User: The target is a bacterial non-canonical purine NTP pyrophosphatase. What site does this minibinder cover?
Target: MKIMKYITFATTNQRKINEAKAALADFGITVETKGLEIDEIQSHDPVKIAKFKAAEAFRLTGAPVVITDTSWEFRALNGFPGGYMKDVASWLKPTDFINLLSDYDDKTVSFIESIVYQDENQIKIFSQKYDGLCVNKPRGEGNSIEQVAEFDGFTIAERHDQGGFSHDPKEYVWYQFANWYSKLEK
Starting binder: QRRRRRFGTSEALRAFRDAFRDRLEAAGADDDDSNARADSFVRFLRSLAKDPRSYRFLVRLAQILLN

Folding the sequences together gives this model.
Amino acid sequence: MKIMKYITFATTNQRKINEAKAALADFGITVETKGLEIDEIQSHDPVKIAKFKAAEAFRLTGAPVVITDTSWEFRALNGFPGGYMKDVASWLKPTDFINLLSDYDDKTVSFIESIVYQDENQIKIFSQKYDGLCVNKPRGEGNSIEQVAEFDGFTIAERHDQGGFSHDPKEYVWYQFANWYSKLEK
Amino acid sequence: QRRRRRFGTSEALRAFRDAFRDRLEAAGADDDDSNARADSFVRFLRSLAKDPRSYRFLVRLAQILLN
Repeated sequence: MKIMKYITFATTNQRKINEAKAALADFGITVETKGLEIDEIQSHDPVKIAKFKAAEAFRLTGAPVVITDTSWEFRALNGFPGGYMKDVASWLKPTDFINLLSDYDDKTVSFIESIVYQDENQIKIFSQKYDGLCVNKPRGEGNSIEQVAEFDGFTIAERHDQGGFSHDPKEYVWYQFANWYSKLEK
Repeated sequence: QRRRRRFGTSEALRAFRDAFRDRLEAAGADDDDSNARADSFVRFLRSLAKDPRSYRFLVRLAQILLN
């Protein structure tokens, strides 16, 4: 009898679900989803935010679970906005981000994507930080931060027209997770 | 006559809380969720305000939210 590997991915974000399914298909891992209302904490440390989110998801499900978390920071702004980028980006125009940085030479903007697996025995986290620049003119079509956050010469908004981010397989968090999870013993 | 005011840190933080709460409520969040999230955001900004390098951007953020 063959036992198929699967994960329970605790999210309602369809784009994240599609990404996980596409990435994990290469490893024969099936993605099942579960929508949960998960409490989130406030921290300067994106690892703590992601681990807390996984612990809450595990508490609510009582079973092994996977979550993702995205945190943002402007290097000059001492960790701002952290886990609040969704809220902040809904408030600010693209030019407002540019203006927030106007007194600072360092225009570095980053986001950190984390995948956390938790079961009754362990918690395992994979993270990747993407470093980019806040540009001086908005470009592309997207929400406010997407028009000004540039990675490898293109804003996120411009990349929507180009099919999204290209990932280095050695660093791609879903591949890191999948390689680890495929070897996980029962 | 319109009055321009430079905010102290405490006034800026209160303005952030109120503006953030009001925008969450306009987007459909209930009163309890809006207040809790606004308080959380203010605590985060207060922690940043301990670093003098944060002062200028926090003032600009307040100006954006109030205008």

Advisor: It covers a hydrophobic patch of target L77, F80, Y84, V88, W91, L92 and L100, bordered by polar H44, N78, D87, D96 and D103. All structures and outcomes here are model predictions, plausible but untested. Each design is compared with the template, the best one so far.

User: What does F57R do in the binder's third helix?

Advisor: It comes out far behind in the prediction. Binder F57 nestles against target L77, F80 and Y104. With arginine, the model cannot place the binder reliably, probably because a charge is costly in such nonpolar surroundings.

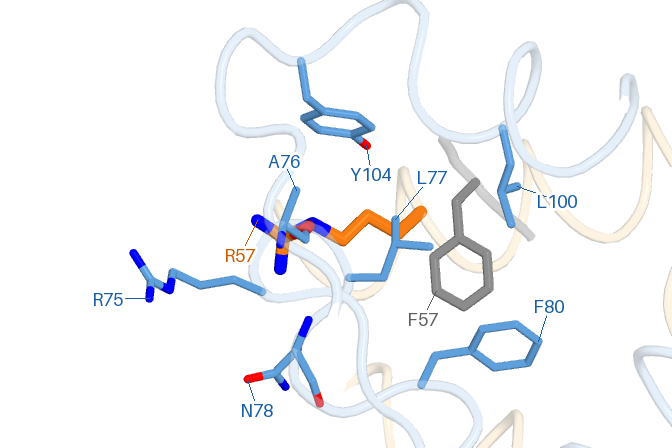
F57R near target L77, F80 and Y104, with the old side chain gray, the new one orange and target residues blue. Throughout, dashed lines are the polar contacts of just the one model drawn; the discussion ignores those that don't recur across predictions.

User: And F20Y, in the first helix?

Advisor: The prediction is about level. The ring still rests against target D87 and W91, and its new hydroxyl hydrogen-bonds to D87 without evident benefit.

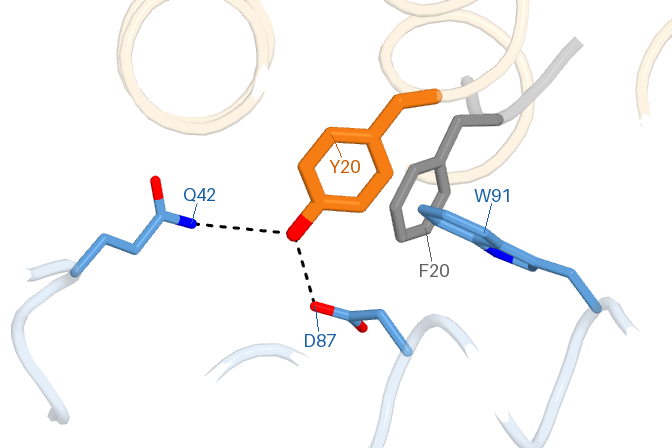
F20Y beside target D87 and W91.

User: How about S47G, in the second helix?

Advisor: It is computed to be neutral. Glycine gives up the serine's hydrogen bond to target H44, suggesting that bond is dispensable.

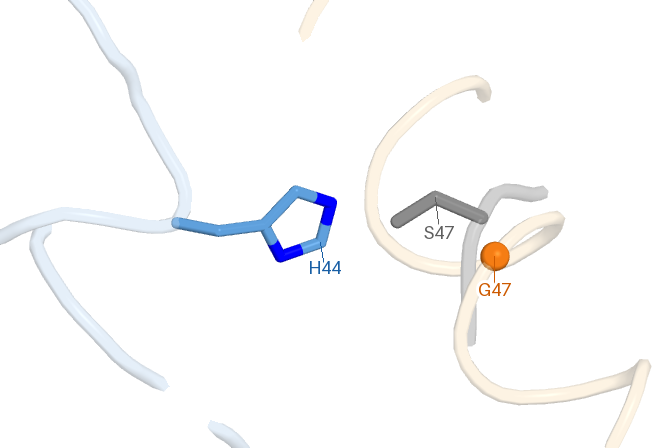
S47G beside target H44.

User: What if F44M and L45F go into that helix together?

Advisor: The design is a comparable predicted binder, though it sits differently. Methionine keeps target F80 and Y84, trading H44 and P81 for W91. Binder position 45 loses its contact with F80, while binder S54 gains a hydrogen bond to target N78.

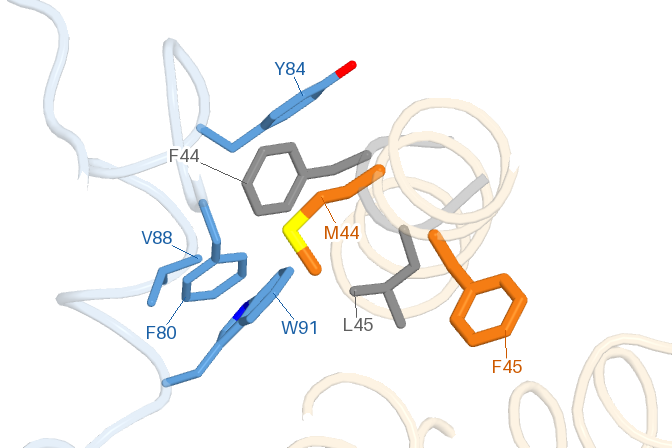
F44M and L45F near target F80, Y84 and W91, with the old binder overlaid on the new pose.

User: Does A19L matter, in the first helix?

Advisor: Hardly, in the prediction. Neither alanine nor leucine makes lasting contact with the target there.

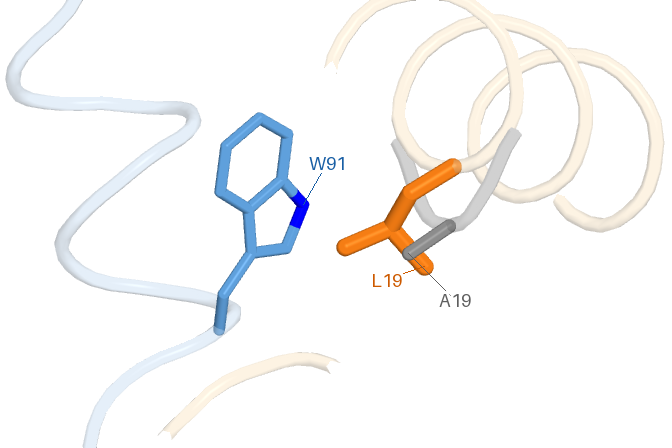
A19L with target W91.

User: And A19K with F44M?

Advisor: The pair is computed to be neutral. Lysine also stays clear of the target. Methionine loses target H44 but keeps F80, P81 and Y84, so a flexible nonpolar chain can apparently replace the ring.

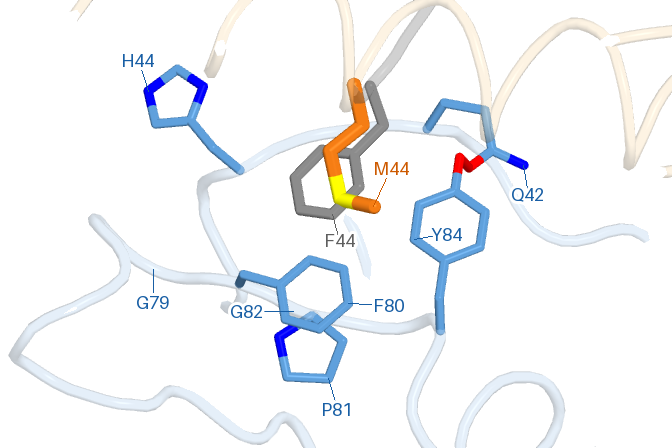
F44M near target H44, F80, P81 and Y84.

User: What about S54M and I64R, in the third helix?

Advisor: They make a poorer predicted binder. Serine only grazes target N78 and Y104, whereas methionine lies against L77 and N78. Arginine swaps isoleucine's packing against target L92, D96 and L100 for a salt bridge to D96. Losing that nonpolar cover may be the cost, but neither substitution is tested alone.

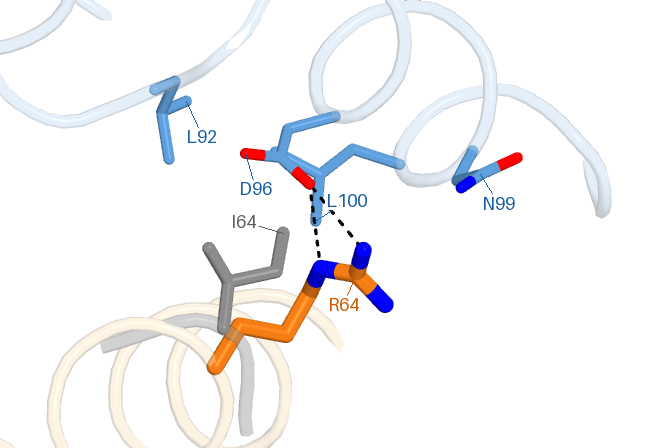
I64R near target L92, D96 and L100.

User: How does S40D fare, in the second helix?

Advisor: It comes out even in the prediction. Serine's hydrogen bonding to target Y84 disappears, and aspartate merely brushes Q42 and Y84, so that bonding seems optional.

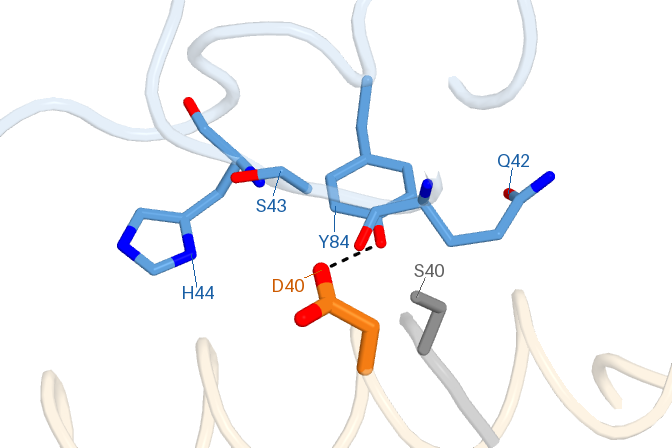
S40D near target Q42 and Y84.

User: And L48I, further along?

Advisor: The computed outcome is essentially unchanged. Isoleucine, matching leucine in size and hydrophobicity, keeps target N78 and F80 and lets go of H44.

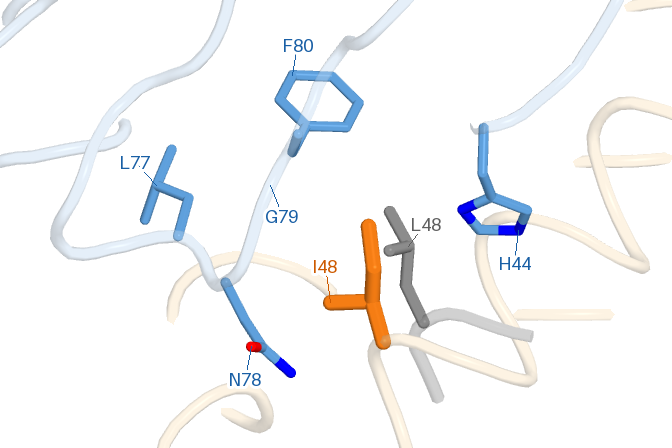
L48I near target H44, N78 and F80.

User: What does R23K do in the first helix?

Advisor: It is an equally good predicted binder. Both side chains lie against target W91, and both offer a long stem and a positive charge, features that suit an aromatic ring.

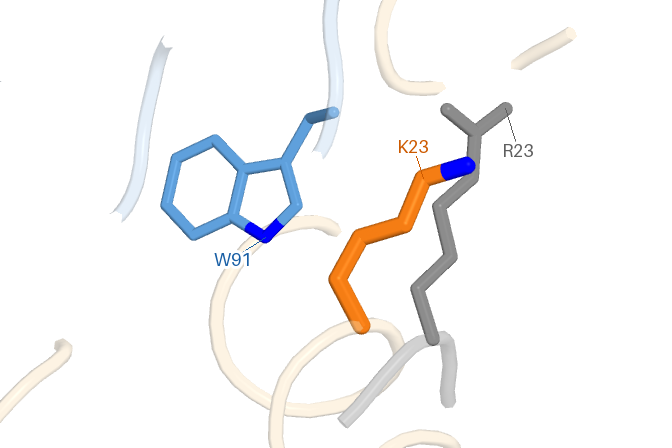
R23K beside target W91.

User: How about L24Y in the first helix with R60K in the third?

Advisor: This design comes out ahead in the prediction and becomes the template. Leucine scarcely reaches target D87, while tyrosine hydrogen-bonds to it and leans on D87 and W91. Lysine preserves arginine's contact with target L100, hydrogen bond to S102 and salt bridge to D103, and adds a hydrogen bond to the N99 backbone. Either substitution, or both, could explain the gain.

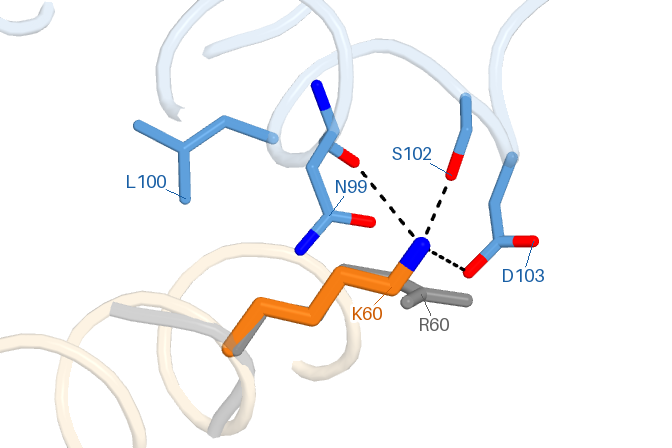
R60K near target N99, L100, S102 and D103.

User: What follows from F20W with R53H?

Advisor: The combination is computed to be unfavorable. Tryptophan extends position 20's contact from target W91 to D87 and V88, and histidine in the third helix keeps arginine's backbone hydrogen bond to target Y104. However, binder F41 and L65 lose W91. The larger ring may displace them, though R53H could also contribute.

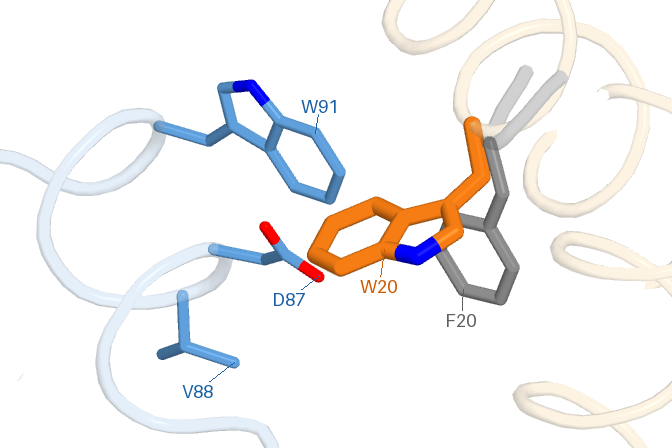
F20W near target D87, V88 and W91.

User: And R23Q with F44I?

Advisor: They give a much poorer predicted binder. Glutamine still touches target W91, but isoleucine keeps only Y84, abandoning F80 and P81. Backbone hydrogen bonds to target Y84 and Y104 also vanish. A short, branched side chain may lack the reach needed at 44, although losing arginine's charge could matter too.

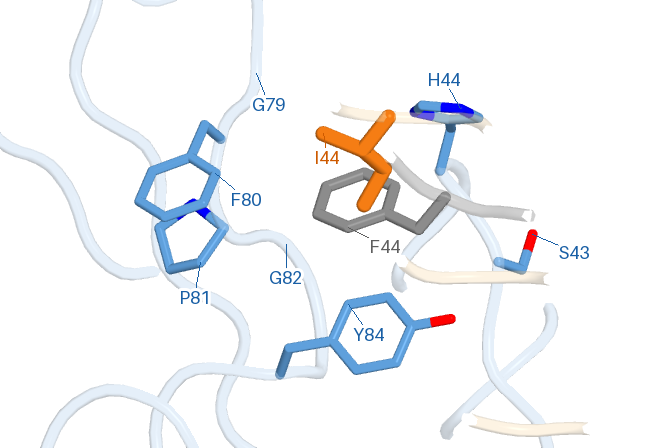
F44I near target F80, P81 and Y84.

User: What happens with F57L?

Advisor: It is computed to be favorable, and the template now carries it alongside L24Y and R60K. Leucine keeps target L77 and F80 and exchanges Y104 for L100. Backbone hydrogen bonds from binder positions 53 and 57 to Y104 disappear, while binder R56 gains a salt bridge to target D103. Leucine may fit this pocket more comfortably than phenylalanine while, unlike arginine, keeping it nonpolar.

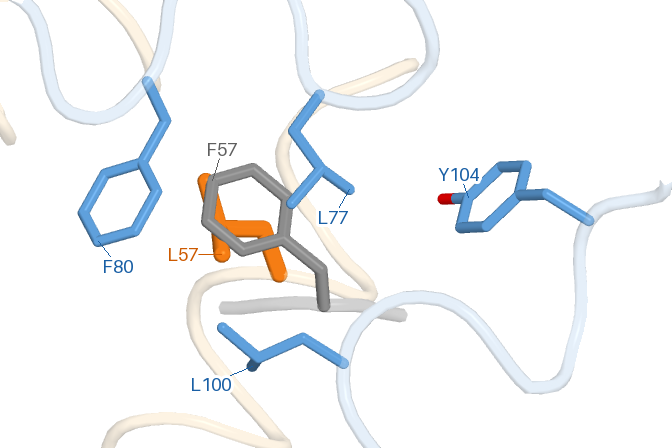
F57L among target L77, F80, L100 and Y104.

User: How do F44Y and Q63E perform together?

Advisor: They tie with the template in the prediction. Tyrosine holds target F80, P81 and Y84 but not H44. Position 63, in the third helix, has no stable target contact with either side chain.

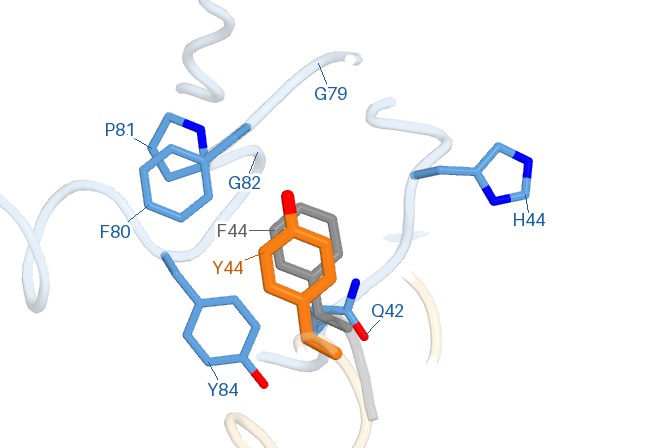
F44Y near target H44, F80, P81 and Y84.

User: And F44Y with F16L, in the first helix?

Advisor: This pair is computed to be neutral too. Position 16 stays off the interface. Tyrosine here retains target H44, P81 and Y84 and hydrogen-bonds to the P81 and G82 backbone, but loses F80, perhaps an even trade.

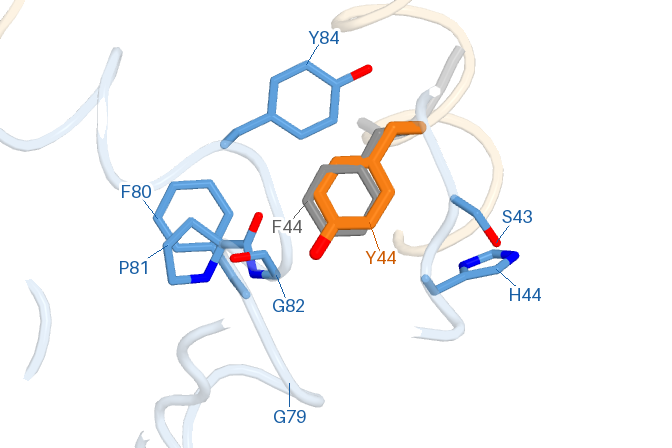
F44Y near target P81, G82 and Y84.

User: What about F44Y with L58F, in the third helix?

Advisor: That design comes out behind in the prediction. Tyrosine keeps phenylalanine's partners, and neither residue at 58 engages the target, yet binder F41 and L45 lose target F80. Since F44Y is tolerated in the other pairings, L58F is the likelier cause, possibly by disturbing how the binder's helices fit together.

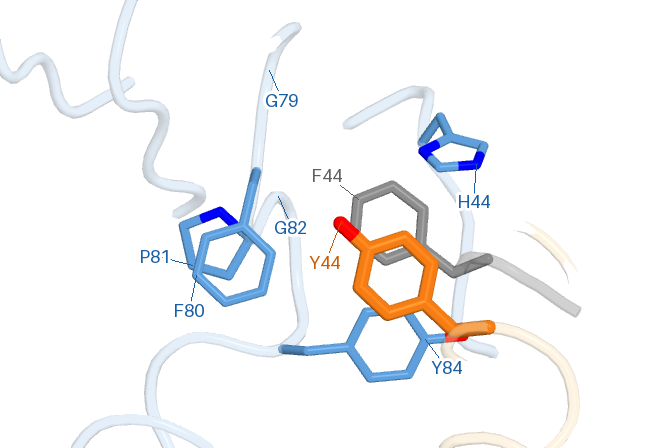
F44Y near target H44, F80 and Y84.

User: And L48F?

Advisor: It is computed to be strongly unfavorable. In this template, leucine touches only target F80. Phenylalanine also reaches H44, N78 and G79, but binder F44 loses H44 and F80, and binder D51 no longer rests against N78. With isoleucine tolerated earlier, the ring's bulk probably crowds its neighbors.

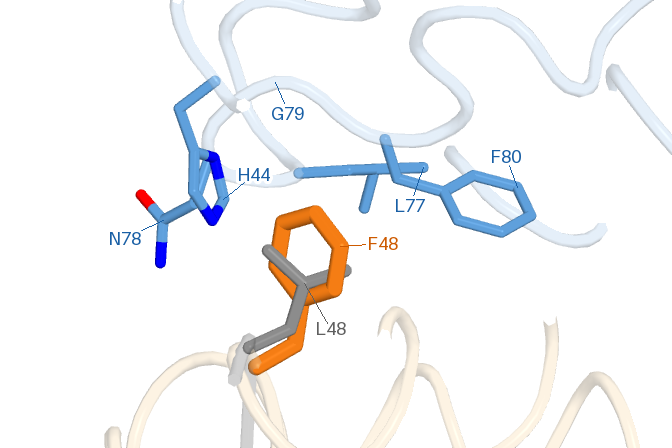
L48F near target H44, N78, G79 and F80.

User: Which design is best overall?

Advisor: The one carrying L24Y, F57L and R60K is a far better predicted binder than the start, and its interface is modelled with confidence.
Final binder: QRRRRRFGTSEALRAFRDAFRDRYEAAGADDDDSNARADSFVRFLRSLAKDPRSYRLLVKLAQILLN

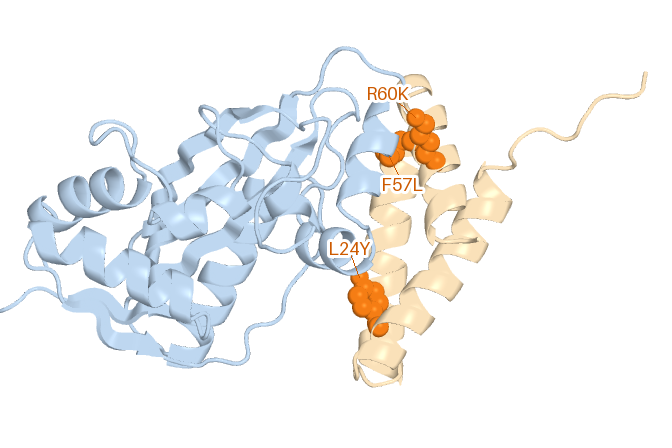
The final complex, with the target pale blue, the binder pale orange and side chains differing from the start as orange spheres.

User: So what does this target want from a binder?

Advisor: The predictions favor a well-fitted nonpolar cluster around target F80, supplied by binder F41, F44, L45, L48, L57 and L61. Leucine is preferred at 57, leucine or isoleucine suits 48, and 44 accepts phenylalanine, tyrosine or methionine. Binder F20, R23 and L65 cover target W91, while binder I64 covers target L92 and L100.

At the rim, the favored design pairs binder Y24 and R37 with target D87, and binder R56 and K60 with target D103. The hydrogen bonds from binder S40 and S47 appear expendable.

The predictions argue most clearly against arginine at 57 and phenylalanine at 48. Less certainly, since each comes with another substitution, they discourage isoleucine at 44, arginine at 64, tryptophan at 20 and phenylalanine at 58. Added contacts offer little predicted benefit when they displace neighbors from target F80 or W91.